# Mutating an antibody Fv against a YraN family protein

The target was a YraN family protein from Gleimia hominis: MKRTCYALGRAGEDAAANYLRDTLGWRILERNYKRKHCELDIVADDGTQLVVVEVRTRRGSTCGTALESVTEAKLNRLHRGAHQWRCERGVNRGYRVDLLTVSVRGSRADLQLHRGIV

The starting Fv, with its heavy chain (HC) and light chain (LC) each numbered sequentially: VH: QVQLQQPGTELVNPGASLKMSCKTSGYDFNVDYMHWVKQTPGQGLEWIGAIWPVNGETSYSQKFKGKATLTTDTSSSTAYMQLSSLTSEDSAVYYCARRQGPGLAYWGQGTSVTVSS VL: QIVLTQSPSSLAVSVGEKVTLSCKSSQSLEDNYLGLYPSAWYQQKSGRSPKLLLHWGDERASGVPDRFTGSGSGTDFTLTISSVKAEDLAVYYCQQTGDDPTTFGGGTKLEIK

Predicted structure:
Amino acid sequence: MKRTCYALGRAGEDAAANYLRDTLGWRILERNYKRKHCELDIVADDGTQLVVVEVRTRRGSTCGTALESVTEAKLNRLHRGAHQWRCERGVNRGYRVDLLTVSVRGSRADLQLHRGIV
Amino acid sequence: QVQLQQPGTELVNPGASLKMSCKTSGYDFNVDYMHWVKQTPGQGLEWIGAIWPVNGETSYSQKFKGKATLTTDTSSSTAYMQLSSLTSEDSAVYYCARRQGPGLAYWGQGTSVTVSS
Amino acid sequence: QIVLTQSPSSLAVSVGEKVTLSCKSSQSLEDNYLGLYPSAWYQQKSGRSPKLLLHWGDERASGVPDRFTGSGSGTDFTLTISSVKAEDLAVYYCQQTGDDPTTFGGGTKLEIK
Repeated sequence: MKRTCYALGRAGEDAAANYLRDTLGWRILERNYKRKHCELDIVADDGTQLVVVEVRTRRGSTCGTALESVTEAKLNRLHRGAHQWRCERGVNRGYRVDLLTVSVRGSRADLQLHRGIV
Repeated sequence: QVQLQQPGTELVNPGASLKMSCKTSGYDFNVDYMHWVKQTPGQGLEWIGAIWPVNGETSYSQKFKGKATLTTDTSSSTAYMQLSSLTSEDSAVYYCARRQGPGLAYWGQGTSVTVSS
Repeated sequence: QIVLTQSPSSLAVSVGEKVTLSCKSSQSLEDNYLGLYPSAWYQQKSGRSPKLLLHWGDERASGVPDRFTGSGSGTDFTLTISSVKAEDLAVYYCQQTGDDPTTFGGGTKLEIK
């Protein structure tokens, strides 16, 4: 059965959340926060700071690269989303943005966290 | 199996410098900061600082600025701490540790440093 | 920086007794609206490294028996051992992680009669 890039992306986000919670011990605060002009994959706390986690998933070369640069436009949407999320939740704390890459090879997935990409 | 391996004991002269290691295995060395903690019988646990292995970024407790220097070697998955200008007040057990969430979930066995008079 | 004060500094109890260890911070650790409590508790047996027992106020680390429980709100957080065993002989440390630099309490020595 062939996976689509959409289905792989959702599986990758589930794997990312499990890794953050189970391996790194983070607290997941929000998943798939969507509003008119912004989208956040994961909002978490690493034990000291709020973290907006952008999740990127690939299998081989067929669904783009997990290491693609975060564009200025995407970064602006992430900051807008973080601001709106903080306002809605009444949060007055700083945050960072991390990139979590999920590289699927056969039946295995390699997860790599890139801290503080902005 | 996460492991942080440290040398057990170091006996050093006053005024010298000491560089101690923390060799890691069983996890991605680059995933989070490596933390260092000092323990003395009368003062308990004191956070020294932390280092981000990917880019060498460090954060130090004010007390240990100028005393401790943190480095890493990512090719060997090893963190280092150098203590300079040693005095008897530096005699302590020094731990490396890694977080899981807010807590330090993984600890080395500690390096017991004795600065002889 | 946040000062943590542990109490009592030491105590001796019998096997099977309930024990509550207290940690008081110089300012609140509570994160309004999120229910987060950035704290940790450690057990250290003689000659050994500290072992993480609890973090997030009340969450047990992997492999920690359920007789160890935690709570925290505002400036006060606690570690409770519901039925002490002989193997619980140790020094217990609290930690706050909500403000830089992270700091530890002075420790509570638990002895078994």

All structures and binding effects described here were predicted by computation, and none was measured in a laboratory.

## Variant 1: HC Asp28Asn/HC Asp32Phe/LC Thr97Val

HC Asp28Asn/HC Asp32Phe/LC Thr97Val ranked lower than the starting design, which remained the parent sequence. The mutations removed two negative charges from CDR-H1 and a hydroxyl from CDR-L3. Neither Fv could be placed reliably on the target, so the decline could not be traced to a contact or to any single mutation.

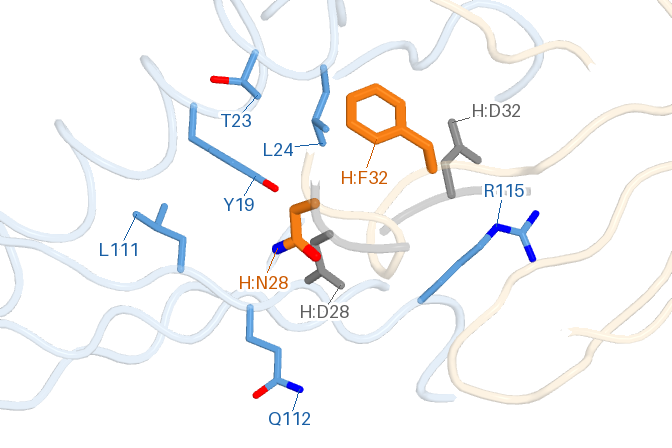
HC Asp32Phe and HC Asp28Asn with target Tyr19, Thr23, Leu24, Leu111, Gln112 and Arg115, showing old side chains in gray, new ones in orange and target residues in blue. The close-ups each come from a single predicted structure, whose polar contacts are dashed; the discussion ignores those that don't recur across predictions.

## Variant 2: HC Asp32Trp

HC Asp32Trp also ranked lower and was dropped. It put a bulky indole in place of a short carboxylate in CDR-H1. The orientation of the Fv stayed uncertain, leaving no evidence that the extra aromatic surface had found a partner.

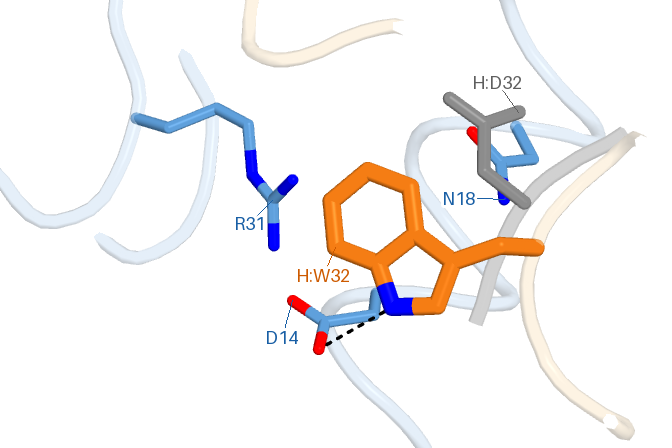
HC Asp32Trp with target Asp14, Asn18 and Arg31, the parent superposed on the variant's pose.

## Variant 3: HC Gly101Glu

With HC Gly101Glu, the modelled interface deteriorated. Glutamate added a charge to CDR-H3 and took away some of glycine's backbone freedom. Either could have mattered, but the models were too uncertain to distinguish them.

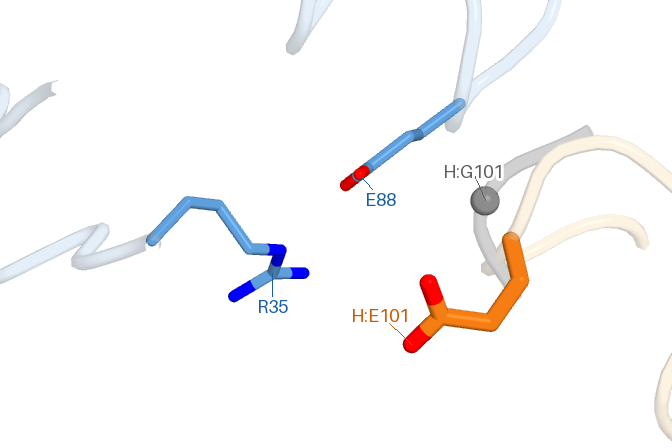
HC Gly101Glu with target Arg35 and Glu88, the parent superposed on the variant's pose.

## Variant 4: HC Pro102Asn

HC Pro102Asn, at the next CDR-H3 position, ranked below the parent sequence. A rigid, nonpolar ring gave way to a more flexible residue bearing an amide. This may have loosened the loop, although there was no dependable binding geometry against which to check the idea.

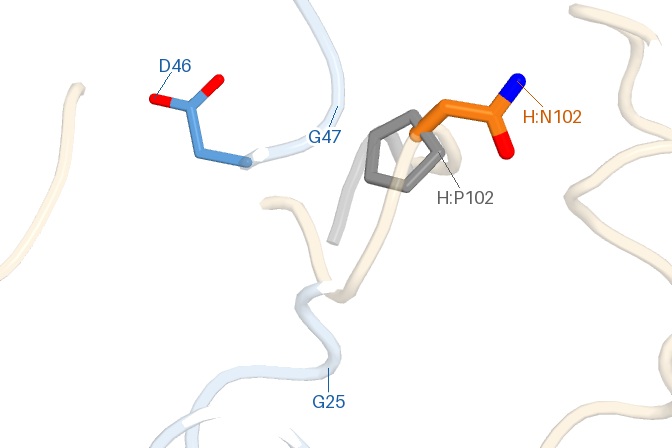
HC Pro102Asn with target Gly25, Asp46 and Gly47.

## Variant 5: LC Asp31Glu/LC Leu36Gly/LC Thr97Lys

The modelled interface deteriorated with LC Asp31Glu/LC Leu36Gly/LC Thr97Lys. In CDR-L1 an acidic side chain grew longer and a hydrophobic one disappeared, while CDR-L3 gained a positive charge. The complex remained poorly defined, and the three effects could not be separated.

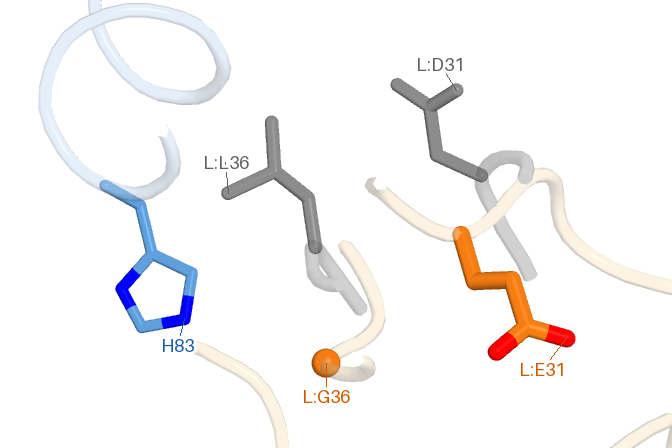
LC Leu36Gly and LC Asp31Glu with target His83, the parent overlaid on the variant's pose.

## Variant 6: LC Leu34Gly

LC Leu34Gly lowered the ranking. It stripped a hydrophobic side chain from CDR-L1 and left a residue with a freer backbone. Lost packing surface was one possible cause, but no contact at this stage was trustworthy enough to confirm it.

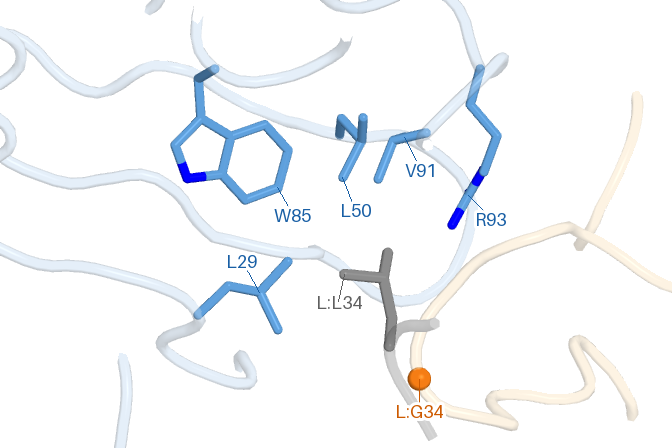
LC Leu34Gly with target Leu29, Leu50, Trp85, Val91 and Arg93.

## Variant 7: HC Asp32Gly

The HC Asp32Gly variant ranked lower, again without a settled orientation. Removing this CDR-H1 side chain had now been unfavorable, just as enlarging it had. That suggested some value in the aspartate itself, perhaps through its charge or its influence on the loop.

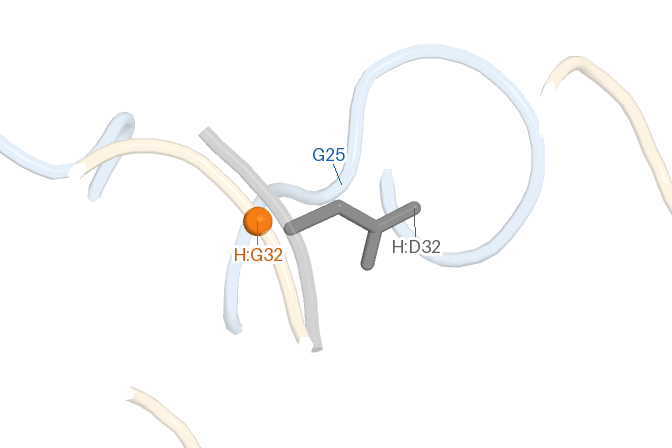
HC Asp32Gly with target Gly25, the parent overlaid on the variant's pose.

## Variant 8: HC Tyr33His/LC Tyr33Trp/LC Leu36Glu

Under HC Tyr33His/LC Tyr33Trp/LC Leu36Glu, the modelled interface deteriorated. CDR-H1 received a smaller, more polar ring, and CDR-L1 received a larger ring and a new carboxylate. No reliable contacts explained the result. Both variants lacking LC Leu36 had ranked lower, but each carried other mutations that could have been responsible.

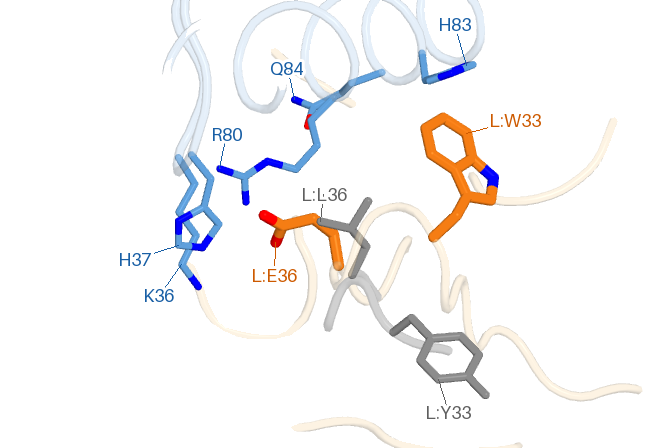
LC Tyr33Trp and LC Leu36Glu with target Lys36, His37, Arg80, His83 and Gln84, the parent superposed on the variant's pose.

## Variant 9: HC Gly101Gln

HC Gly101Gln ranked lower, so the starting design was still the parent sequence. Glutamine resembles glutamate in size but is neutral, which made charge alone an unlikely explanation for variant 3. A need for glycine's small size or flexibility in CDR-H3 would fit both results, though the placement of the Fv was still unresolved.

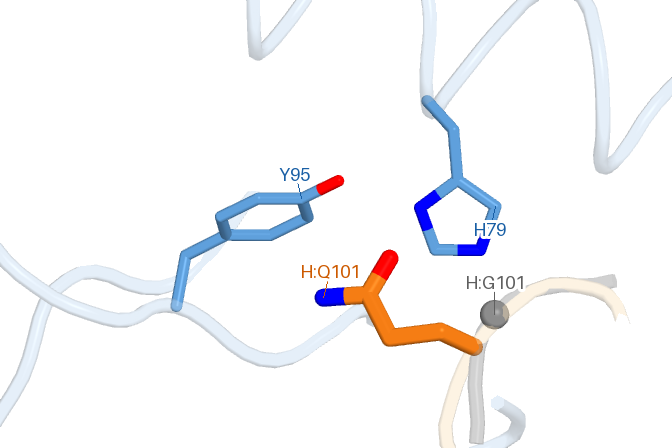
HC Gly101Gln with target His79 and Tyr95, the parent overlaid on the variant's pose.

## Variant 10: LC Pro38Tyr

With LC Pro38Tyr, the modelled interface improved greatly, and this variant became the parent sequence. The Fv, previously hard to place, now took up a defined position. The new CDR-L1 tyrosine lay against target Asp45 and hydrogen-bonded to both that residue and target Arg93.

A phenolic hydroxyl can donate and accept hydrogen bonds, which suits a site with an acid beside a base, and the ring supplies reach and packing surface. That combination probably helped anchor the light chain, though releasing the proline's backbone constraint may also have contributed.

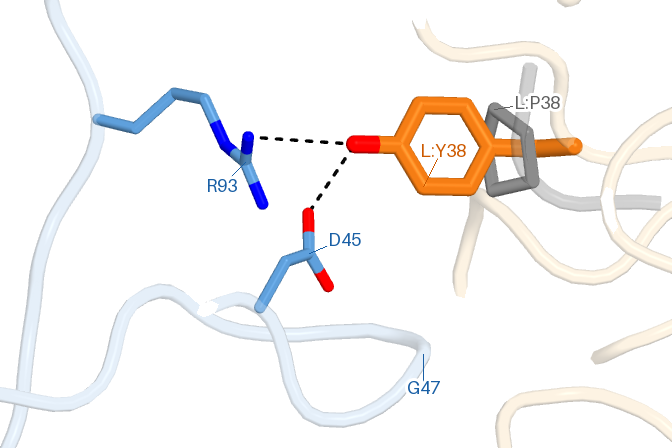
LC Pro38Tyr with target Asp45, Gly47 and Arg93.

## Variant 11: LC Tyr33Asp/LC Leu34Val/LC Tyr38Trp

LC Tyr33Asp/LC Leu34Val/LC Tyr38Trp ranked far lower and was discarded. In the parent, LC Tyr33 had rested against target Arg89 and Gly90, LC Leu34 had met target Leu29 and Val91, and LC Tyr38 had linked target Asp45 and Arg93. With all three CDR-L1 residues changed, the Fv lost its defined position.

Tryptophan is bulkier than tyrosine and lacks its hydroxyl, so LC position 38 was a natural suspect. The shorter valine and the added negative charge could also have contributed.

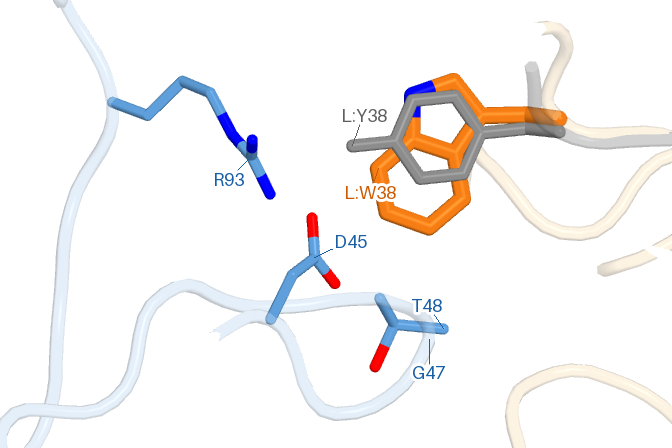
LC Tyr38Trp with target Asp45, Gly47, Thr48 and Arg93, the variant superposed on the parent's pose.

## Variant 12: HC Arg99Gln

HC Arg99Gln ranked higher and joined LC Pro38Tyr in the parent sequence. The CDR-H3 arginine had formed a salt bridge with target Asp46, but it had also sat close to the positive charge of target Arg115. The neutral glutamine instead hydrogen-bonded to target Thr48.

HC Tyr33 also gained hydrogen bonds to target Asp46 and Arg96 and settled against target Thr48. In exchange, HC Val31 lost its packing with target Leu24, LC Trp56 its packing with target Trp26, and LC Asp31 its salt bridge to target Arg93. Relief of the repulsion and better seating of HC Tyr33 presumably outweighed these losses.

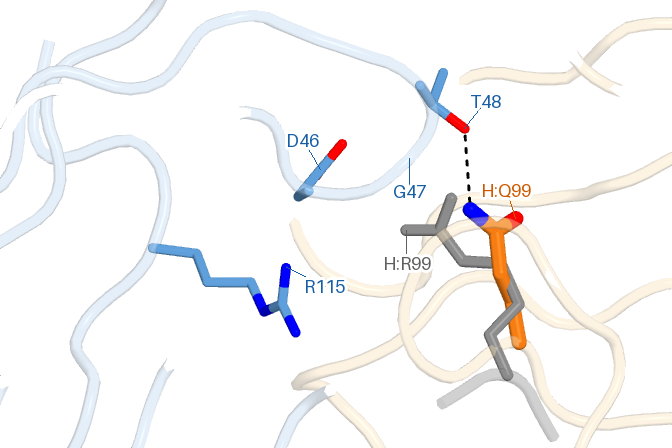
HC Arg99Gln with target Asp46, Gly47, Thr48 and Arg115.

## Variant 13: HC Val54Phe

The modelled interface deteriorated with HC Val54Phe, and valine was retained. Both side chains at this CDR-H2 position leaned against target Arg115, so the larger ring found no new partner. Meanwhile HC Tyr33 lost its hydrogen bonds to target Asp46 and Arg96. The added bulk may have nudged the heavy chain out of its favorable seating.

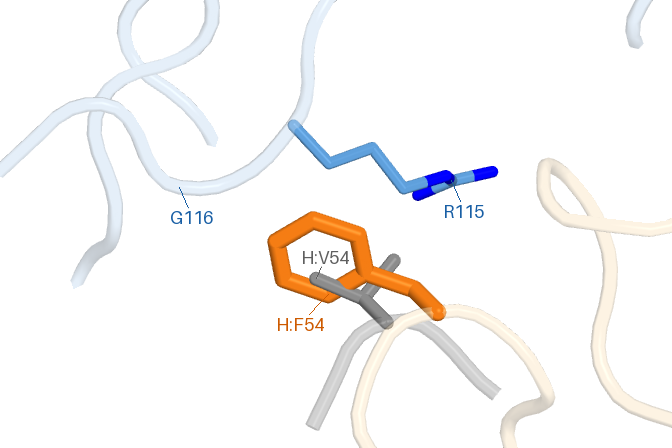
HC Val54Phe with target Arg115 and Gly116.

## Variant 14: HC Val31Asn/HC Trp52Asp/LC Tyr33Ser

HC Val31Asn/HC Trp52Asp/LC Tyr33Ser improved the modelled interface, and all three mutations entered the parent sequence. In CDR-H1, HC Val31 had contacted target Arg115 through packing and a backbone hydrogen bond, whereas asparagine hydrogen-bonded to target Tyr19 and lay against target Leu113. In CDR-H2, HC Trp52 had rested on target Arg96 and Arg115, and aspartate replaced that packing with a salt bridge to the latter. In CDR-L1, LC Tyr33 had by now only grazed target Arg89 and Gly90, and serine made similarly faint contact with target Arg89 and Val91.

Elsewhere, HC Tyr33 gained a hydrogen bond to target Arg115, while salt bridges were lost between HC Asp32 and target Arg115 and between LC Asp58 and target Arg27. The heavy chain's new polar contacts offered a plausible explanation, but no mutation was made alone to establish its share.

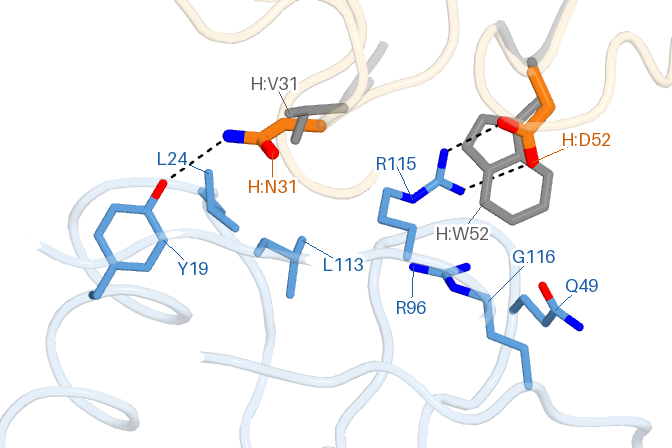
HC Val31Asn and HC Trp52Asp with target Tyr19, Leu24, Gln49, Arg96, Leu113, Arg115 and Gly116.

## Variant 15: HC Asp52Leu

HC Asp52Leu left the ranking essentially unchanged and was not carried forward. Leucine lay against target Arg115 where the CDR-H2 aspartate had formed a salt bridge. HC Asn31 traded its hydrogen bond to target Tyr19 for one to the backbone of target Leu113. LC Trp56 regained its packing with target Trp26, and LC Asp58 its salt bridge to target Arg27. Against that, the backbone hydrogen bond between HC Asn30 and target Arg115 was lost, as was the bond from HC Tyr33 to target Asp46.

These changes appeared to cancel, suggesting that a salt bridge at HC position 52 was dispensable.

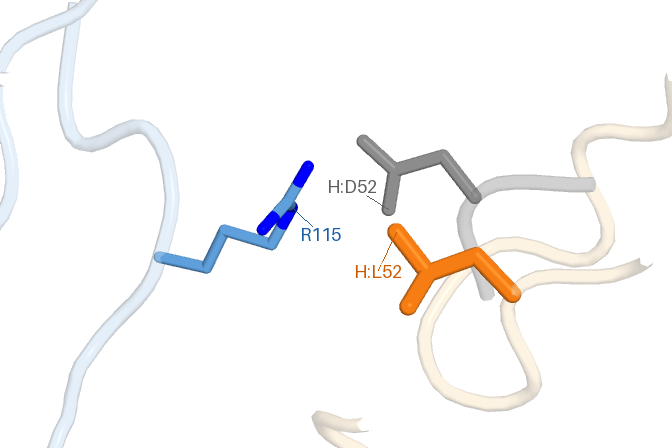
HC Asp52Leu with target Arg115.

## Variant 16: HC Asp32Leu

HC Asp32Leu ranked lower than the parent sequence. The CDR-H1 aspartate had only brushed target Leu24 and Trp26, whereas leucine made fuller contact with target Leu24, so the contacts did not explain the decline. Every variant replacing this aspartate had ranked lower, which hinted at a role in loop shape or longer-range electrostatics.

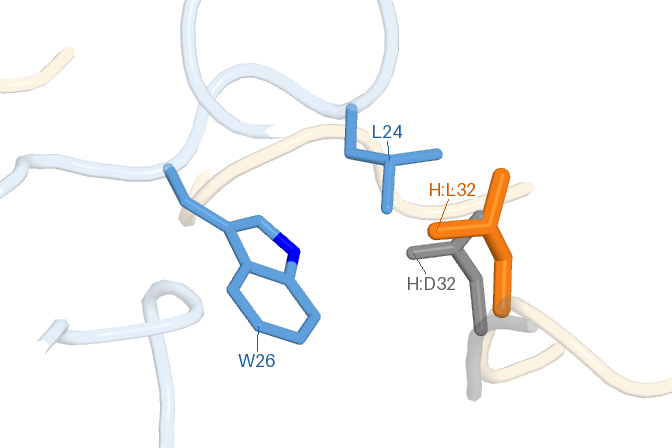
HC Asp32Leu with target Leu24 and Trp26.

## Variant 17: LC Tyr38Glu

With LC Tyr38Glu, the modelled interface deteriorated, and tyrosine was kept. The CDR-L1 hydrogen bonds to target Asp45 and Arg93 disappeared along with the ring's packing, and the new carboxylate sat near the like charge of target Asp45. HC Gln99 gained a hydrogen bond to the backbone of target Asp46, apparently too little to offset the lost contacts and likely repulsion.

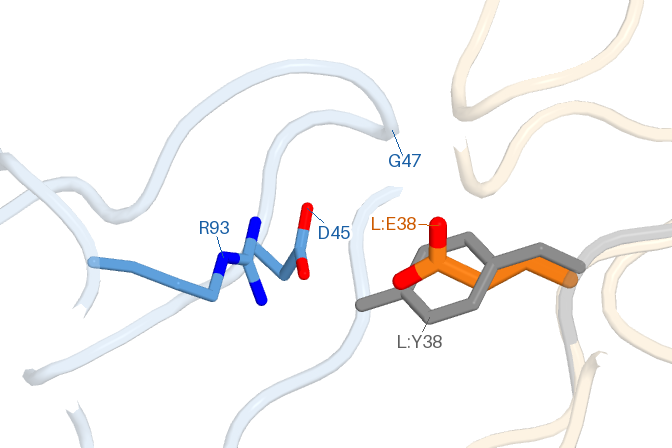
LC Tyr38Glu with target Asp45, Gly47 and Arg93.

## The resulting design and what the predictions favored

Variant 14 was the best overall and ranked far higher than the start, with moderate confidence in its predicted interface. It carried HC Val31Asn/HC Trp52Asp/HC Arg99Gln/LC Tyr33Ser/LC Pro38Tyr.

Its sequence was: VH: QVQLQQPGTELVNPGASLKMSCKTSGYDFNNDYMHWVKQTPGQGLEWIGAIDPVNGETSYSQKFKGKATLTTDTSSSTAYMQLSSLTSEDSAVYYCARQQGPGLAYWGQGTSVTVSS VL: QIVLTQSPSSLAVSVGEKVTLSCKSSQSLEDNSLGLYYSAWYQQKSGRSPKLLLHWGDERASGVPDRFTGSGSGTDFTLTISSVKAEDLAVYYCQQTGDDPTTFGGGTKLEIK

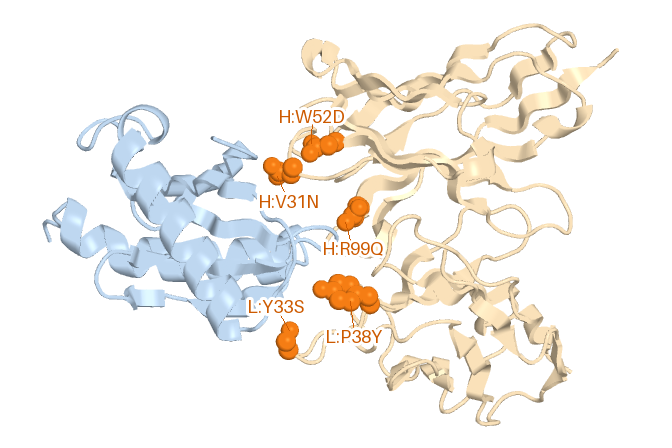
The whole final complex, with the target in pale blue, the Fv in pale orange and the side chains that differ from the start as orange spheres.

Above all, the predictions favored tyrosine at LC position 38, where a neutral ring and hydroxyl could engage both target Asp45 and Arg93. Hydrophobic side chains lay nearby, with LC Leu34 against target Leu29, Trp85 and Val91, and LC Leu36 against target Arg27, Leu29 and Asp45. LC Trp56 added packing and a hydrogen bond to the backbone of target Gly25, while LC Asp31 and LC Glu59 paired with target Arg93 and Arg27, respectively. Of these supporting residues, only LC Leu34 was mutated alone.

On the heavy chain, the predictions favored a polar network, with neutral HC Gln99 bonding to target Thr48 and HC Tyr33 reaching target Asp46, Arg96 and Arg115. HC Asn31 met target Tyr19 and Leu113, and HC position 52 accepted aspartate or leucine about equally. In CDR-H3, HC Gln100 and HC Gly101 bonded to the target backbone at Thr23 and Leu24, and HC Pro102 rested on target Gly47.

The predictions argued against putting a charge beside its like, as with arginine at HC position 99 or glutamate at LC position 38, and against aromatic bulk at HC position 54. They also favored leaving HC Asp32, HC Gly101, HC Pro102 and LC Leu34 alone, although most of that evidence came before the Fv had a well-defined position on the target.